Reshaping a helical minibinder against a DUF721 domain, one round at a time

The surface that this binder covers is mostly helical and mostly greasy, with a polar rim. The target is a DUF721 domain-containing protein from the Bacteroidota/Chlorobiota group, and the binder is an 82-residue helical minibinder. The structures are all predicted, and the verdicts on binding come from scoring those predicted interfaces, not from any measurement.

Target sequence: MRRTNTEPLKDVIQRFLKIYGGDRKIKEIKLQNSWANVVGNNVDRQTEFIKISKSTFYVKLNSSVVKHELSMMKSKIIKRLNEEVGETLINEIVFL
Starting binder sequence: SEEEEREELERYKLGVAYLLNAIVNADSPEELREIASMLGLDPERVREKAKEYARNPRALLQKIMNAESEEEIERIARAIFQ

A model of the two together, with the target as the first chain:
Amino acid sequence: MRRTNTEPLKDVIQRFLKIYGGDRKIKEIKLQNSWANVVGNNVDRQTEFIKISKSTFYVKLNSSVVKHELSMMKSKIIKRLNEEVGETLINEIVFL
Amino acid sequence: SEEEEREELERYKLGVAYLLNAIVNADSPEELREIASMLGLDPERVREKAKEYARNPRALLQKIMNAESEEEIERIARAIFQ
């Protein structure tokens, strides 16, 4: 009896990245991971989830006060998030 | 070196995080099928596992990105994909 997948997960991941390594989605993950650096730990703790679809950054916050405050700073937040990945990856933020 | 080991670990973390995000947010059945094929898993099972973890996706992403060793990353990934 032969097993069809005995390859170590690390090797699978590296092959996946080689195929998709120039993929926009790697940069989306880096951008998402930069959220706390851009908005600070207090806001990050209020963040329920983040999703990027096409060029739009969707974020759900647990506080309507924080949501309102961040909505007034959209362009600054977009600029700083894009700076973290070295290119313009997103052009809009939608607060859910 | 410690710096090289840290960079390799970060690259691995990003790979695991990307794979999770790709599965949870797959835009097409073809993309999901390719990813599942690489993992040797049924696409439906992979999607159901990812949906289970998507209830708190930030906690899982933070757990991945805060991992301090390859062994810790492997344990997290096994919980997701096993």

On the target, Ile13, Phe16, Leu17, Tyr20, Ile26 and Ile29 form the greasy ground, while Lys10, Asn33, Asp44 and Thr47 supply polar and charged edges. In the starting model, the binder's helix 1 lies over the greasy part, with Tyr18 making the broadest contact. Helix 2 adds Ile35 and Met38 against Phe16. Helix 3 brings Arg58 and Gln62 to the target's Asp44, and helix 4 pairs Glu70 with the target's Lys10. Each round edits the best design so far, called the parent.

Round 1 makes two edits in helix 3: leucine in place of Arg58 and leucine in place of Gln62. The result is a large predicted loss, and the parent stays. Arg58 had a salt bridge with the target's Asp44 and a hydrogen bond to the backbone of Thr47, and Gln62 also bonded to Asp44. With both leucines, the model no longer settles on a trustworthy placement. A likely reason is that leucine can neither pair with an acid nor hydrogen-bond through its side chain, though the two edits can't be separated.

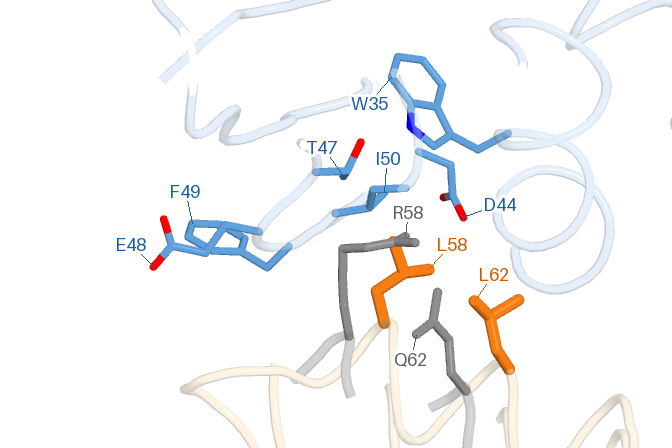
Leucine in place of Arg58 and of Gln62, near the target's Asp44, Thr47 and Phe49; old side chains are gray, new ones orange and target residues blue. In every panel, a dashed line is a polar contact in that particular model; a bond that most other predictions lack is treated as absent in the text.

Round 2 pairs isoleucine in place of Gly15, in helix 1, with tyrosine in place of Glu74, in helix 4. The double edit scores far below the parent, which is kept. Gly15 had only slight contact with the target's Ile13 and Leu17, and Glu74 only slight contact with Leu9 and Lys10. Again the predicted placement is unreliable, so the new contacts can't be read. Added bulk at the glycine may be part of the trouble, but this round can't show it.

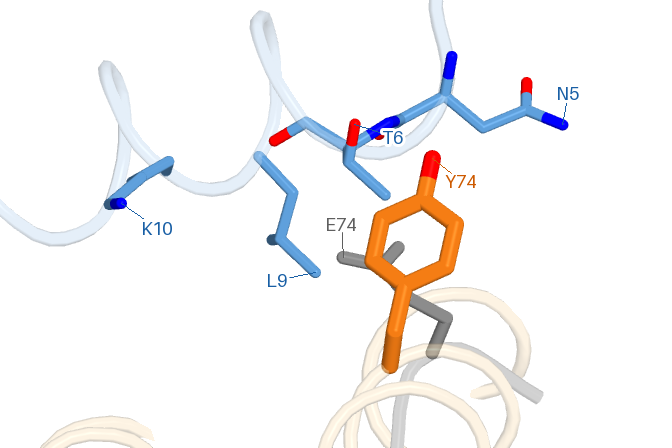
Tyrosine in place of Glu74, near the target's Leu9 and Lys10.

Round 3 puts tyrosine in place of Met65, in helix 3. Computed binding is about level, and the parent stays. Methionine sat against the target's Asn33, and so does tyrosine. The unchanged contact fits the unchanged result.

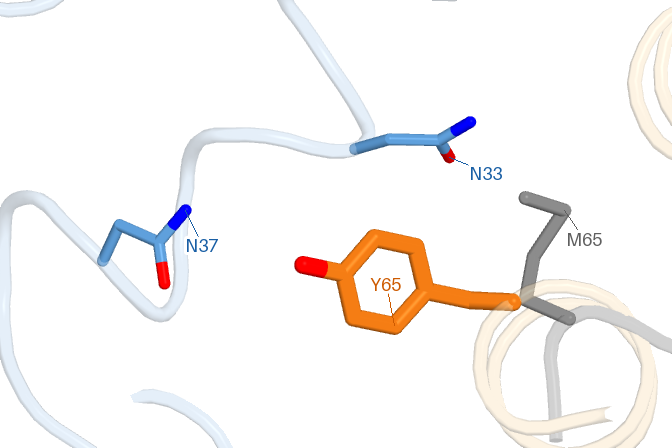
Tyrosine in place of Met65, near the target's Asn33 and Asn37.

Round 4 edits helix 1 twice, with methionine in place of Arg11 and phenylalanine in place of Leu14. It scores neither clearly above nor clearly below the parent, which remains. Residue 11 only grazes the target's Leu17 before and after. Leu14 rested on Lys30 alone, whereas Phe14 also reaches Ile26 and Ile29. That wider greasy contact brings no visible predicted benefit, and the contacts don't say why.

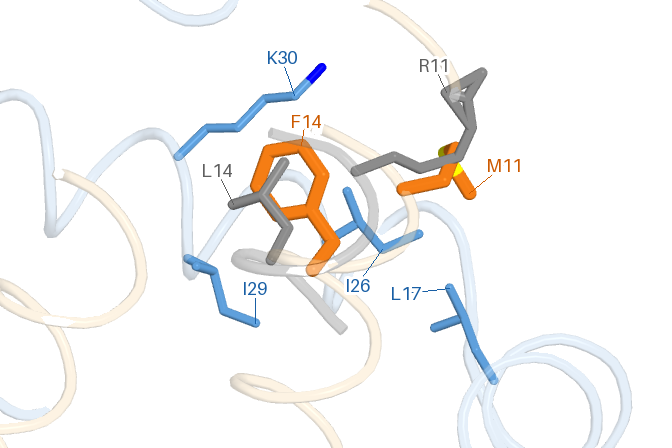
Methionine in place of Arg11 and phenylalanine in place of Leu14, near the target's Leu17, Ile26, Ile29 and Lys30.

Round 5 combines glutamine in place of Glu34, in helix 2, with valine in place of Met65. Predicted binding barely moves, so the parent is unchanged. Glu34 had a hydrogen bond to the target's Tyr20, and Gln34 keeps no steady contact. Val65 still sits against Asn33. The hydrogen bond at position 34 may therefore matter little, unless the other edit hides its loss.

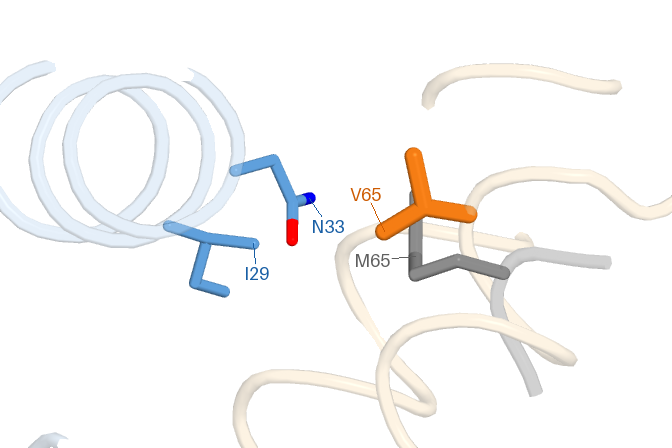
Valine in place of Met65, near the target's Ile29 and Asn33.

Round 6 places alanine in place of Pro57, in helix 3. It is a better predicted binder and becomes the new parent. Neither residue makes steady contact with the target, so the effect must be indirect. Elsewhere, the binder's Asn25 and Asp27 now meet the target's Lys51, Asp27 through a salt bridge, while Glu34 loses its bond to Tyr20. Alanine suits a helix better than proline does, which may let the binder settle differently.

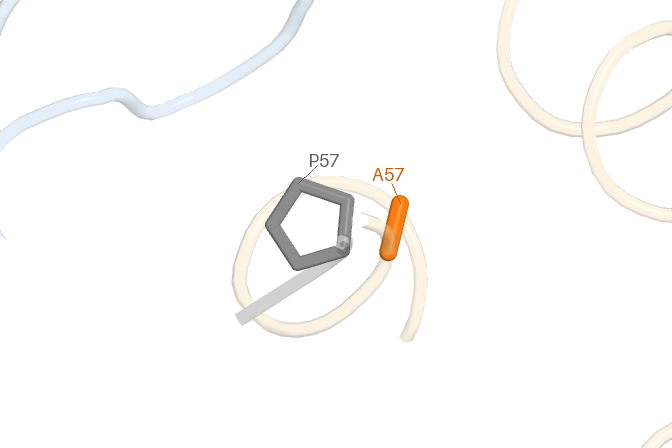
Alanine in place of Pro57, with the old binder laid over the new model and no target residue close enough to draw.

Round 7 tests tyrosine in place of Glu74 by itself. This is a predicted loss, and the parent carries on. Glu74 lay loosely beside the target's Leu9 and Lys10, and Tyr74 rests against Leu9 instead. Contacts made by the binder's Tyr12, Ala22 and Leu39 also disappear. One plausible reason is that a negative charge suits the neighborhood of Lys10 and tyrosine removes it.

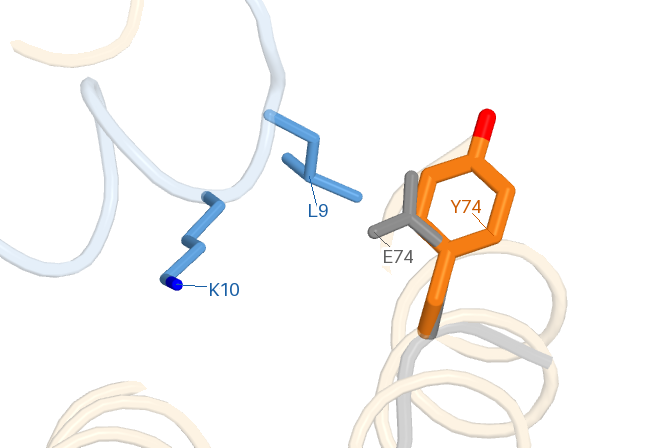
Tyrosine in place of Glu74 as a single edit, near the target's Leu9 and Lys10.

Round 8 brings isoleucine in place of Tyr18 and glutamate in place of Met65. No clear change in computed binding follows, and the parent holds. Tyr18 covered Phe16, Leu17, Tyr20, Gly21, Lys25 and Ile29 and bonded to the backbone of Tyr20, but Ile18 keeps only Phe16 and Ile29. Residue 65 stays at the fringe of Asn33. So much lost contact would suggest a penalty, and the model doesn't explain why none appears.

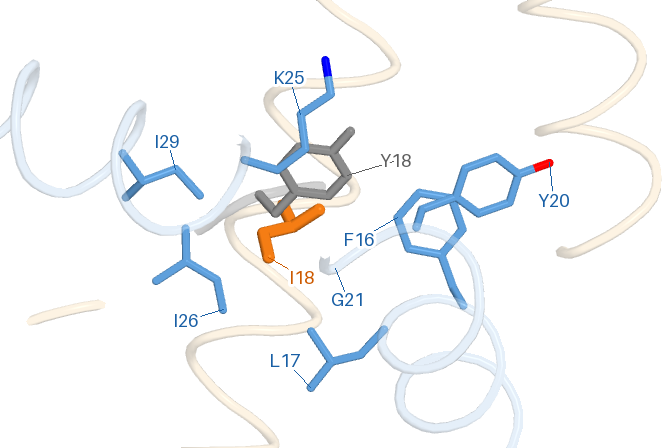
Isoleucine in place of Tyr18, near the target's Phe16, Leu17, Tyr20, Lys25 and Ile29.

Round 9 has methionine in place of Leu61, in helix 3. It is predicted to bind about as well as the parent, which stays. Leu61 rested on the target's Gln32 and Asn33, while Met61 only brushes Asn33. The binder's Asn21 gains contact with Ile29, which may offset some of the loss.

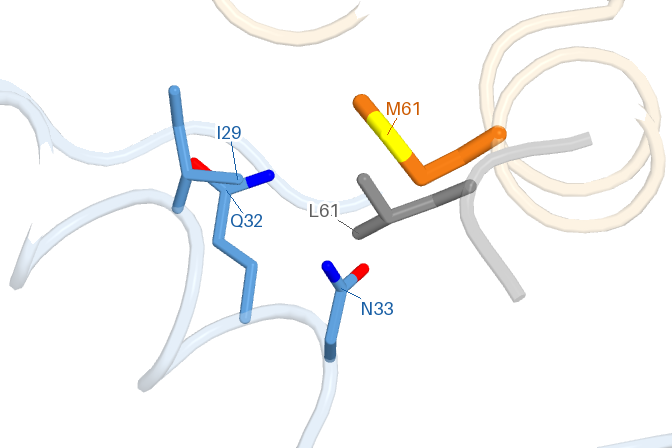
Methionine in place of Leu61, near the target's Ile29, Gln32 and Asn33.

Round 10 returns to the same position with phenylalanine in place of Leu61. The edit is predicted to improve binding and is carried forward. Phe61 keeps Gln32 and Asn33 and adds Ile29, which the binder's Leu14 and Met65 now touch as well. The larger aromatic ring probably helps by reaching this greasy residue.

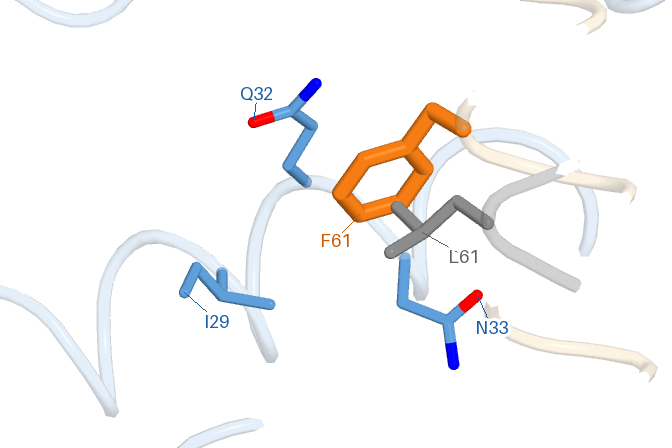
Phenylalanine in place of Leu61, near the target's Ile29, Gln32 and Asn33.

Round 11 sets phenylalanine in place of Tyr18 and phenylalanine in place of Met38, in helix 2. Computed binding goes up, and the pair joins the parent. Phe18 holds every packing contact that Tyr18 had but gives up the hydrogen bond to the backbone of Tyr20. Phe38 spreads from Phe16 and Tyr20 to Val12, Arg15 and Ile19 too. The extra aromatic surface at 38 is a reasonable explanation, but neither edit was tried alone.

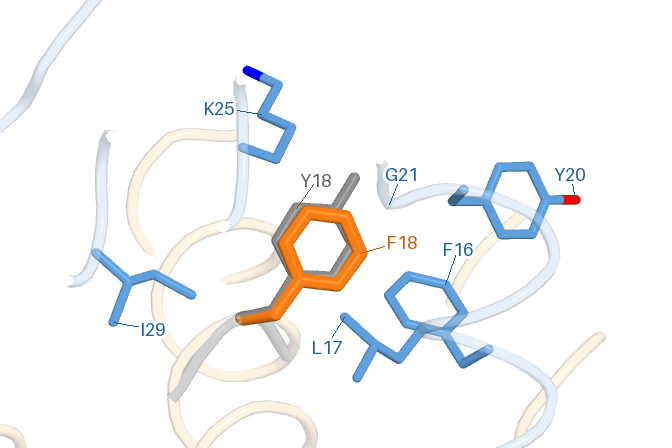
Phenylalanine in place of Tyr18, near the target's Phe16, Leu17, Tyr20, Gly21, Lys25 and Ile29.

Round 12 swaps one positive charge for another, lysine in place of Arg58. It is a far poorer predicted binder, and the parent is retained. Arg58 paired with Asp44, bonded to the backbone of Gln32 and lay against Trp35, Thr47 and Ile50. Lys58 keeps the salt bridge to Asp44 but loses Gln32, Trp35 and Ile50, and the binder's Leu14, Ala17 and Phe61 come away from Ile29. Charge alone, it seems, doesn't satisfy this site.

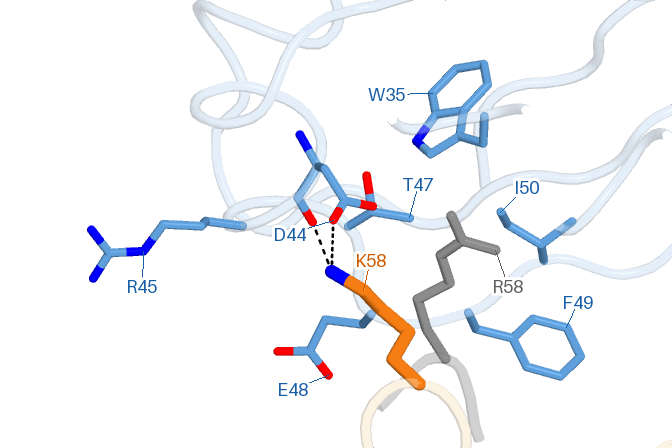
Lysine in place of Arg58, near the target's Trp35, Asp44, Thr47 and Ile50.

Round 13 joins alanine in place of Leu19, in helix 1, with histidine in place of Arg58. The double edit scores above the parent and replaces it. Ala19 keeps Phe16 but drops Ile13. His58 makes fewer contacts than arginine did, yet it holds a hydrogen bond to Asp44, contact with Thr47 and a backbone-to-backbone bond with Glu48. Histidine may suit this polar spot by being compact and still able to hydrogen-bond, though the gain belongs to the pair.

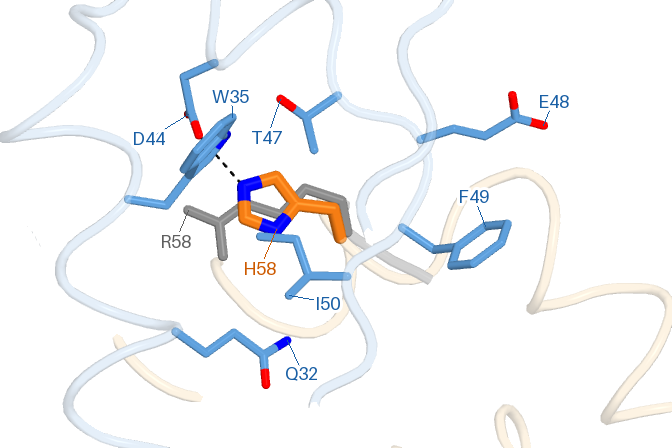
Histidine in place of Arg58, near the target's Gln32, Trp35, Asp44, Thr47 and Glu48.

Round 14 tries serine in place of Ala22, in helix 1. Predicted binding is essentially unchanged, and the parent stands. Both side chains are small, and both rest against the target's Phe16, which fits the flat result.

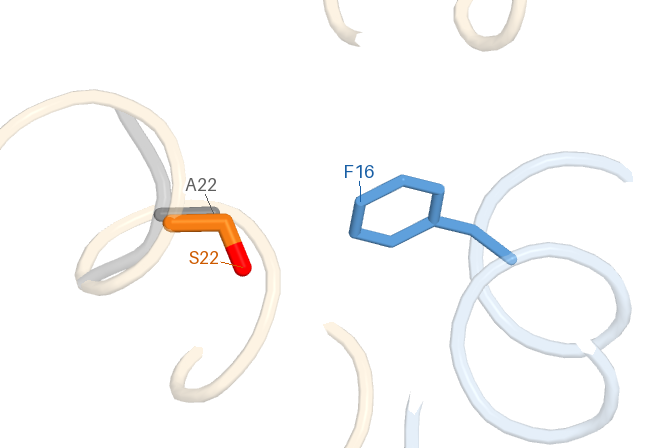
Serine in place of Ala22, near the target's Phe16.

Round 15 restores leucine in place of Ala19 and adds serine in place of Ala57. The outcome is level with the parent, which is kept. Leu19 recovers its contact with Ile13, but the binder's Tyr12 loses its own. Residue 57 keeps its backbone-to-backbone bond with Glu48. One contact with Ile13 may simply stand in for the other.

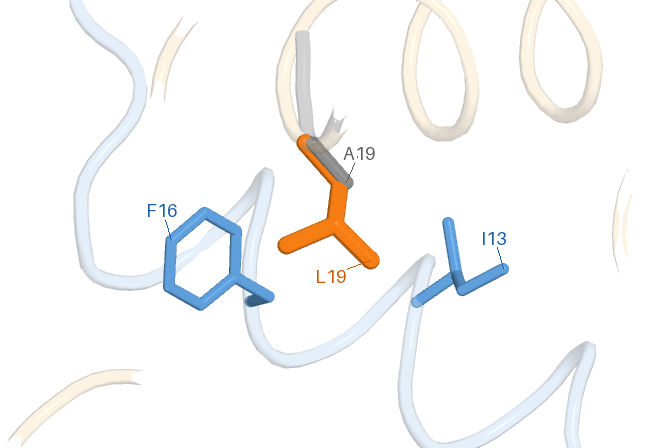
Leucine in place of Ala19, near the target's Ile13 and Phe16.

Round 16 exchanges one greasy side chain for another, isoleucine in place of Leu39, in helix 2. There is no clear predicted difference, so the parent remains. Both residues rest against Phe16, and they are alike in size and polarity.

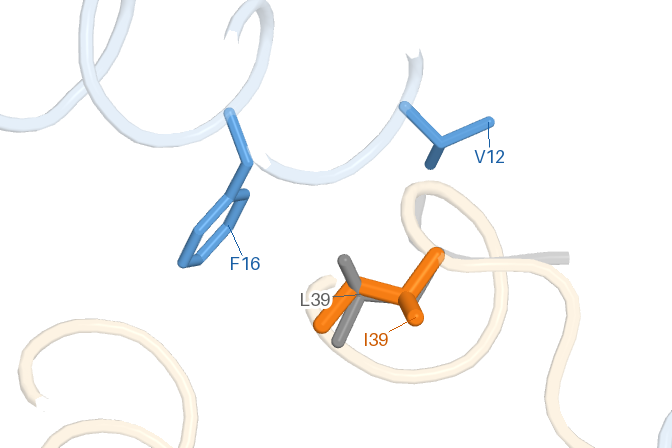
Isoleucine in place of Leu39, near the target's Val12 and Phe16.

Round 17 couples aspartate in place of Gly15 with asparagine in place of Gln62. Together they are predicted to impair binding, and the parent is not replaced. Asp15 now lies against the target's Gln14 and Leu17, Asn62 keeps the hydrogen bond to Asp44, and Tyr12 loses Ile13. A charged group beside greasy Leu17 is a possible cause, but the edits were not separated.

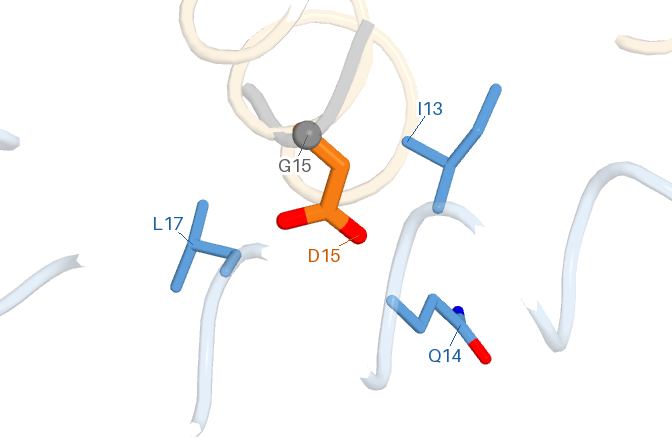
Aspartate in place of Gly15, near the target's Ile13, Gln14 and Leu17.

The best design overall is the parent set in round 13. It carries Phe18, Ala19, Phe38, Ala57, His58 and Phe61, and its predicted binding is far better than that of the starting design.

Best binder sequence: SEEEEREELERYKLGVAFALNAIVNADSPEELREIASFLGLDPERVREKAKEYARNAHALFQKIMNAESEEEIERIARAIFQ

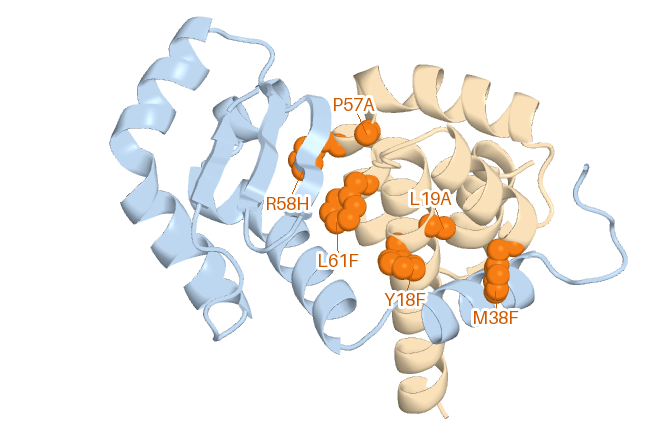
The whole complex, with the target in pale blue, the binder in pale orange and the side chains that differ from the start as orange spheres.

What the predictions favor is a greasy, largely aromatic core with a few well-chosen polar contacts around it. In helix 1, position 18 covers the ground from Phe16 to Ile29. Phenylalanine serves there in the best design, though its own share of the gain is unknown. Position 38 appears to suit phenylalanine as well, with the same doubt. Position 61 gives the clearest lesson: phenylalanine, which reaches Ile29, is predicted to beat leucine, while methionine is not. Small residues suffice at 19 and 22, facing Phe16.

Position 58 is the most sensitive. It needs a side chain that can bond to Asp44 without upsetting its surroundings. Histidine does well in company with Ala19, lysine fares badly alone, and leucine fares badly alongside Leu62. Glutamine at 62 also bonds to Asp44 and is best left in place, since both rounds that changed it lost ground, each with a second edit. Glutamate at 70 pairs with Lys10, and glutamate at 74 is worth keeping near the same lysine.

Position 57 favors alanine over proline, a reminder that a residue can matter without touching the target. Position 65 tolerates many side chains, so it offers little leverage. The things to avoid are tyrosine at 74, lysine at 58 and, more tentatively, any side chain in place of Gly15, since both replacements there came with a partner edit and a predicted loss.